User: Which surface of the target does this nanobody cover? The target is a bacterial protein containing a putative pyridoxamine 5'-phosphate oxidase domain.

Target: MSINLTSRMSNWISELGLHIATATKNGFPTVIVANSSKVEGDLIIVSLKPNQIKQIENNILENSYVAAAPGQLGAVRAPYQFKGFAKLKDSNLEIKVEEIYCTRPGAEARMRLDTLGYEGMKEYDEIRWNDNPPSNT

Starting nanobody: EVQLVESGGGLVQPGGSLRLSCAASGRTISELSFGWFRQAPGQEREFVALIFQVNDYRDYSDSAKGRFTISRDNAKNTVYLQMNSLKPEDTGVYFCAAWRRGHPSDLYWGQGTQVTVSS

Advisor: It covers a helical stretch of the target carrying R8, N11, W12, S14, E15 and L16, along with loop residues including N35, L73, V76 and N130. Numbering runs sequentially along each chain and follows no antibody scheme. All structures and binding effects here are inferred by computation rather than measured.

User: Take the best design so far as the baseline. Is H103Y with S105N an upgrade?

Advisor: Yes, a predicted upgrade, and both mutations enter the baseline. In CDR3, tyrosine rests against target N35 as histidine does, while residue 105 only grazes target Q72 in either form. Binder K65 also gains a hydrogen bond to the backbone of target E126. Because the mutations arrive together, neither can take the credit alone.

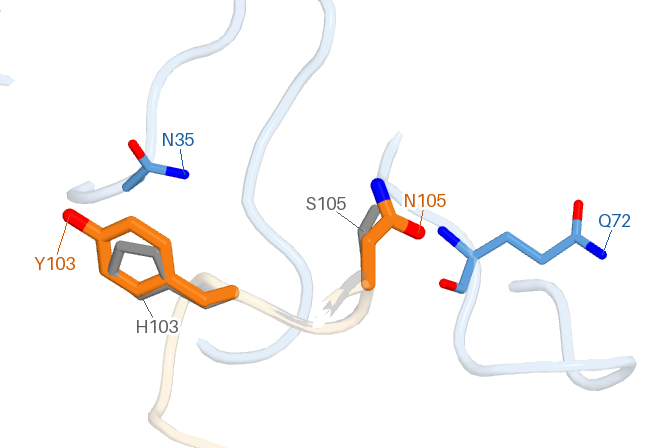
H103Y and S105N near target N35 and Q72, with old side chains gray, new ones orange and target residues blue. These views use one predicted model apiece and draw its polar contacts as dashes; only those that persist from model to model count as bonds in the text.

User: Determine whether binding rises after D59E.

Advisor: Yes, predicted binding rises, and E59 is kept. Either acid at this CDR2 position forms a salt bridge with target R8, and both touches and hydrogen-bonds to target W12. Elsewhere, binder Q53 gains a backbone hydrogen bond to target E15, while binder K65 loses its new bond. Glutamate's extra carbon may let the same interactions form with less strain.

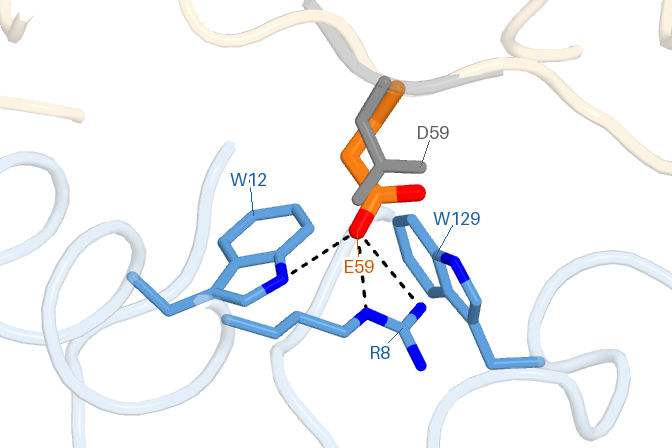
D59E with target R8, W12 and W129.

User: How would binding shift if the binder took on V54T?

Advisor: It would probably not shift, by the predictions, so V54 stays. This CDR2 valine lies against target E15 and bonds to it through the backbone. Threonine keeps that bond and adds hydrogen bonds to target S14 and E15, while binder E59 gains one to target W129. The new bonds may only repay the cost of stripping water from polar groups.

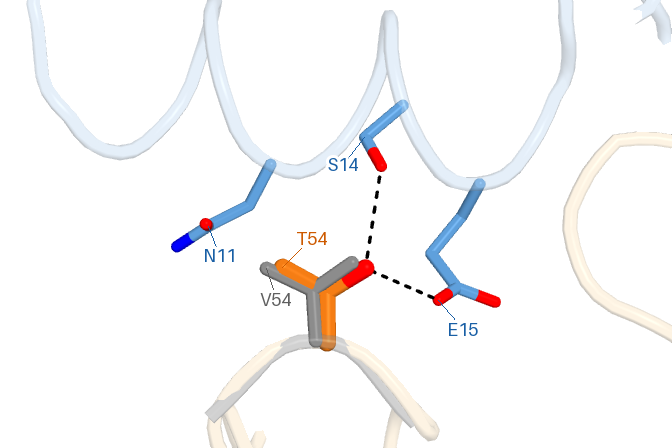
V54T beside target N11, S14 and E15.

User: My colleague thinks the P104L variant binds more poorly than the baseline. Is that true?

Advisor: Yes, the prediction agrees, and P104 stays. This CDR3 proline nestles against target L16, Q72 and L73, whereas leucine trades L73 for G71. Binder L50 also loses target L73, and binder Q53 its bond to target E15. Proline's compact, rigid ring may hold the loop in a shape that suits this hydrophobic patch.

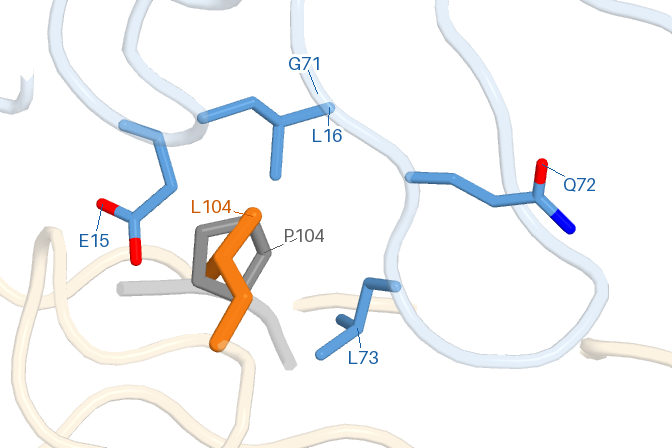
P104L among target E15, L16, G71, Q72 and L73.

User: Assuming the Y103G variant were built, would it beat the baseline?

Advisor: Probably not; it is expected to fall short. Without the ring, this CDR3 residue hardly reaches target N35. The binder shifts, losing the contacts of its F47 with target W129 and its L50 with target L73, plus its Q53 bond. Lost packing and a floppier loop could both contribute.

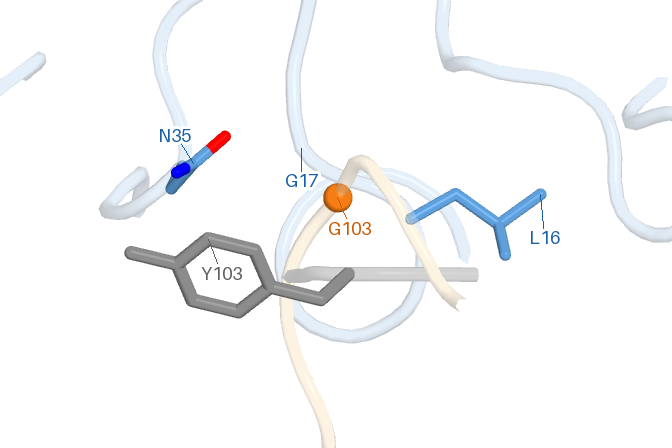
Y103G near target L16, G17 and N35.

User: Is Y57F an upgrade?

Advisor: No, a predicted downgrade. The CDR2 ring still lies against target N11 and now meets R8, but target W12 loses its contact with binder L50 and its hydrogen bond with binder E59. Tyrosine's hydroxyl has no modelled bond to the target, so its contribution may be indirect, perhaps in positioning the ring.

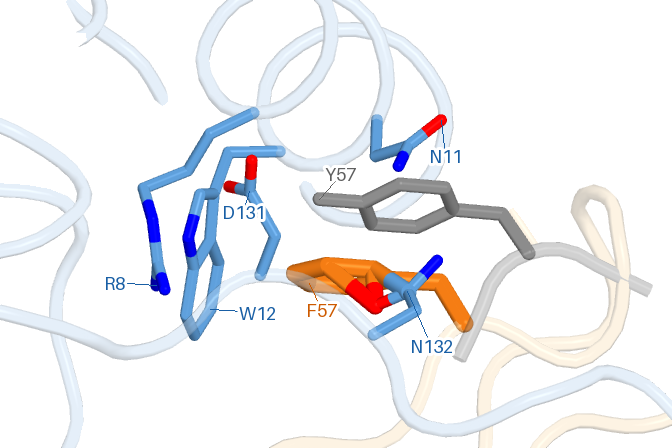
Y57F with target R8, N11, W12, D131 and N132.

User: Determine whether binding rises after R101V with L107I.

Advisor: No, computed binding falls, and neither CDR3 mutation is kept. Arginine spans target S14 and E15, while the shorter valine reaches only E15. Isoleucine touches target L73 just as leucine does. Losing reach and positive charge beside a glutamate may hurt, as may the altered branching at 107, but this variant cannot separate them.

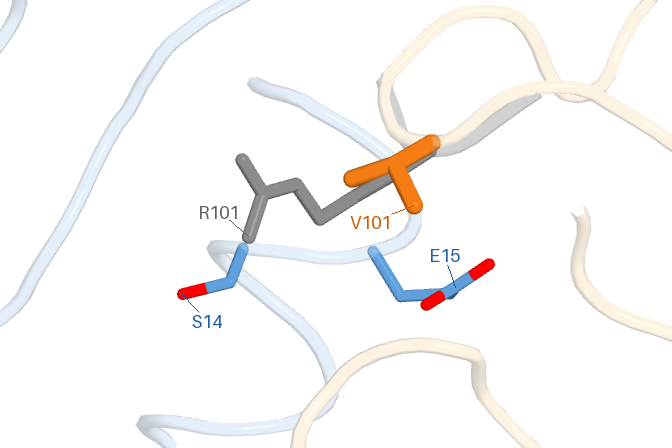
R101V beside target S14 and E15.

User: How would binding shift with G102V?

Advisor: It would likely weaken, by the predictions. This CDR3 glycine uses its backbone to hydrogen-bond with target N35 and the backbone of target E15. Valine keeps the E15 bond and presses against target L16 and N35, but N35 loses both its bond and its contact with binder Y103. A branched side chain seems to crowd this close approach.

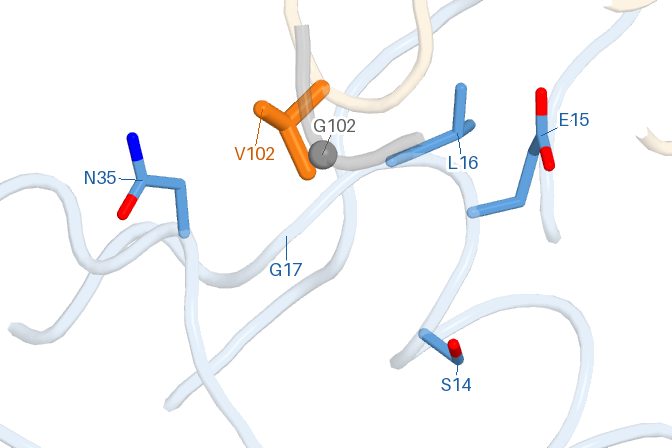
G102V among target S14, E15, L16, G17 and N35.

User: Does V54R with Y57L bind more poorly than the baseline, as my colleague thinks?

Advisor: Yes, it is predicted to bind far more poorly. In CDR2, arginine gives up valine's packing and backbone bond with target E15, while leucine still meets target N11. Binder Q53 loses its bond to target E15, and binder E59 its bond to target W12. The loop appears less well seated, though either mutation could be responsible.

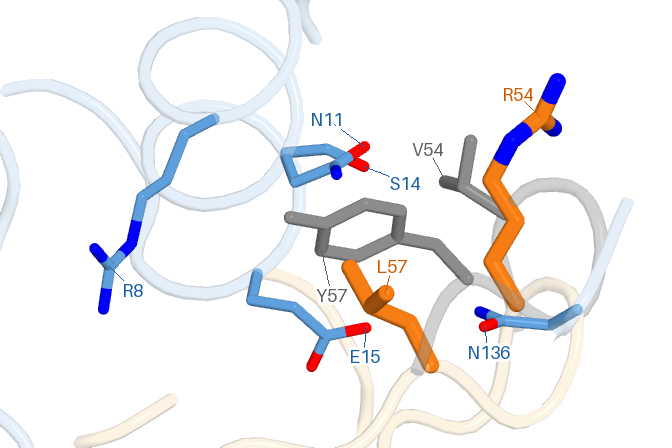
V54R and Y57L with target R8, N11, S14, E15 and N136.

User: If the Y57W variant were built, would it beat the baseline?

Advisor: Most likely, yes: predicted binding improves, and W57 joins the baseline. Where tyrosine touches target N11, tryptophan spreads across S7, R8 and N11. Binder G102 also gains a backbone-to-backbone bond with target S14. Given the phenylalanine result, this position may prefer a broad aromatic side chain that also carries a polar group.

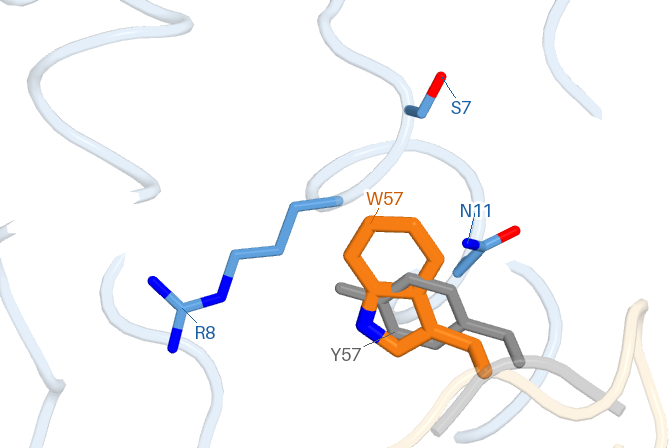
Y57W against target S7, R8 and N11.

User: Is R101K an upgrade?

Advisor: No, more of a sidegrade in the predictions, so R101 stays. Lysine keeps the contact with target E15 but drops arginine's packing and hydrogen bond with target S14. Meanwhile, binder N55 gains a bond to target N11. That may compensate, or a long, positive side chain may be all this position needs.

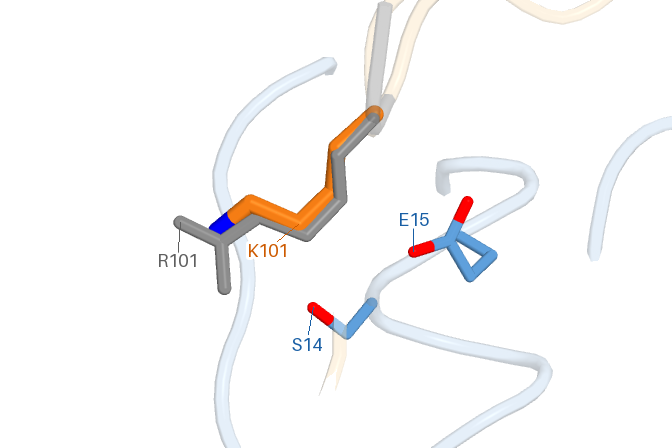
R101K beside target S14 and E15.

User: Determine whether binding rises after F52Y.

Advisor: No, predicted binding falls sharply. This CDR2 phenylalanine sits against target N11, W12 and E15. With tyrosine, the binder cannot be placed reliably, so there are no new contacts to interpret. Perhaps the snug site has neither room nor a partner for the added hydroxyl.

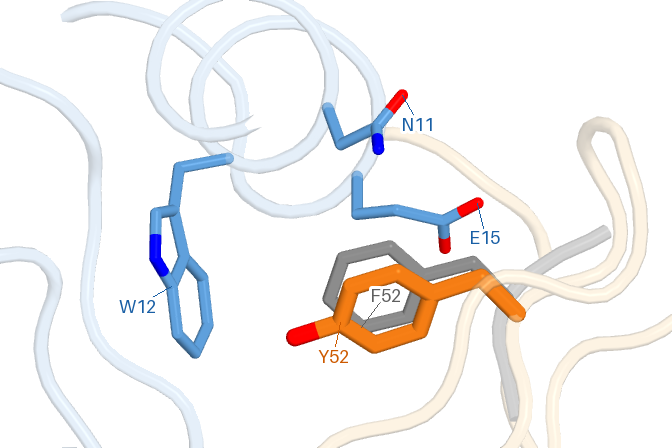
F52Y with target N11, W12 and E15.

User: How would binding shift if the binder took on L107T?

Advisor: It is expected to weaken. Threonine in CDR3 still touches target L73, but binder L50 loses its contact with that residue, even as binder F37 gains one with target V76. A smaller, more polar side chain probably covers the target's leucine less well.

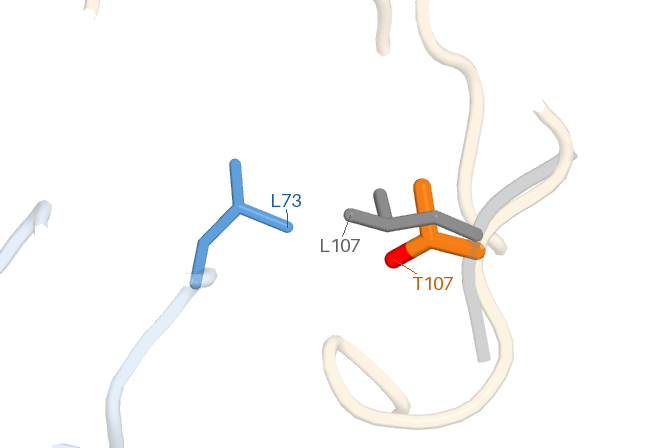
L107T next to target L73.

User: My colleague thinks S33G binds more poorly than the baseline. What is your view?

Advisor: No, it is predicted to bind more strongly, and G33 enters the baseline. The CDR1 serine hydrogen-bonds to target E15, which glycine scarcely reaches. However, binder W99 now leans on target E15, binder V54 meets target S14, and binder N55 bonds to target N11. Some contacts disappear, including binder L50 with target W12. Removing the side chain may let its neighbors settle better around the helix.

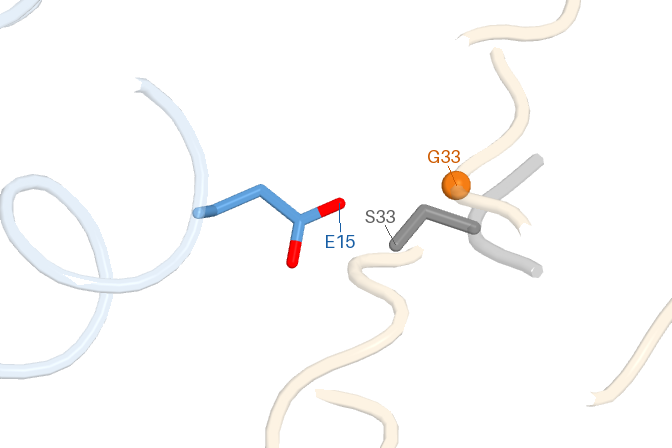
S33G next to target E15.

User: Assuming the F52T variant were built, would it beat the baseline?

Advisor: Probably not; it is computed to fall far short. Threonine retains target W12 and E15 but loses N11, and the binder moves. Binder V54 no longer rests on target E15, and binder E59 loses its bond to target W12. Together with the tyrosine result, this suggests that a plain phenyl ring has the size and nonpolar character to seat the binder.

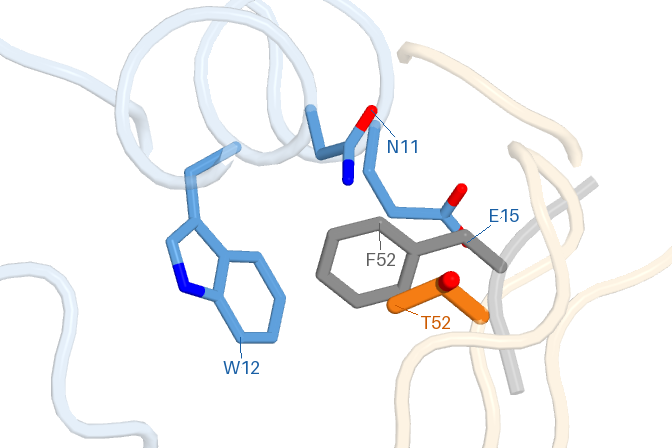
F52T with target N11, W12 and E15.

User: Is G33Y an upgrade?

Advisor: No, a large predicted downgrade. Glycine just brushes target E15, and with tyrosine no dependable arrangement of the complex emerges. Since glycine also outperforms serine, lack of room is the likely explanation.

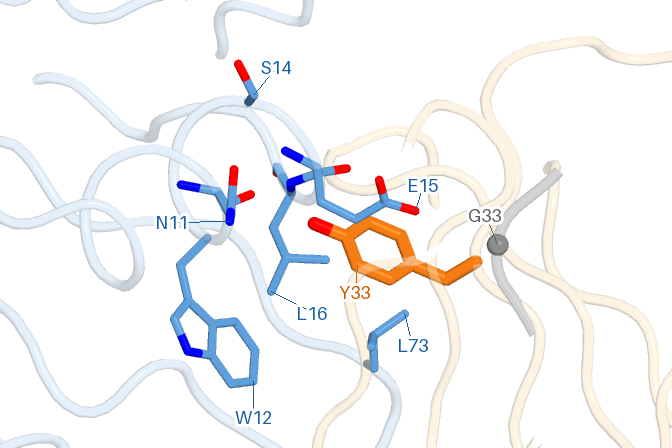
G33Y laid onto the earlier design's pose, with target N11, W12, S14, E15, L16 and L73.

User: Which design is best overall?

Advisor: The one carrying S33G, Y57W, D59E, H103Y and S105N. It is predicted to bind far better than the starting nanobody, and its interface is modelled with confidence.

Final nanobody: EVQLVESGGGLVQPGGSLRLSCAASGRTISELGFGWFRQAPGQEREFVALIFQVNDWREYSDSAKGRFTISRDNAKNTVYLQMNSLKPEDTGVYFCAAWRRGYPNDLYWGQGTQVTVSS

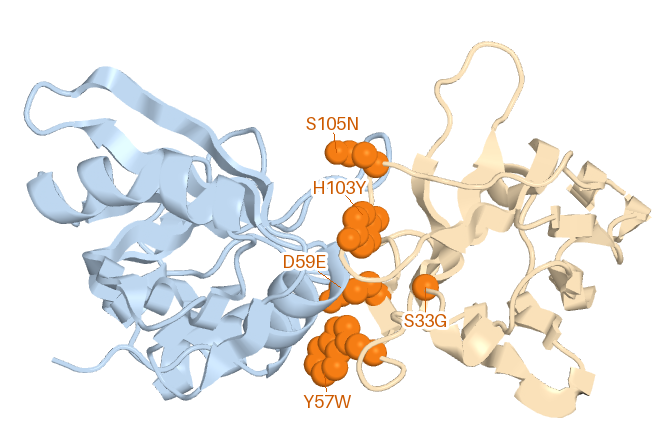
The final complex, with the target pale blue, the binder pale orange and side chains that differ from the start as orange spheres.

User: What does this target want from a binder?

Advisor: Along the target's helix, the predictions favor phenylalanine at binder position 52, a broad tryptophan at 57, and glutamate at 59 to pair with target R8 and W12. Target E15 is held by binder W99 and the backbones of Q53, V54 and G102, with glycine preferred at both 33 and 102. Nearby, valine or threonine serves at binder position 54, and arginine or lysine at 101.

At the target's loops, they favor a ring at binder position 103 against target N35, and proline at 104 and leucine at 107 against target L73. Binder framework residues F37 and F47 cover target V76, though no variant probes them.

They disfavor bulk at binder positions 33 and 102, a hydroxyl-bearing replacement at 52, phenylalanine at 57, glycine at 103, leucine at 104 and a small polar residue at 107. On this surface, a close fit appears to matter more to predicted binding than extra hydrogen bonds.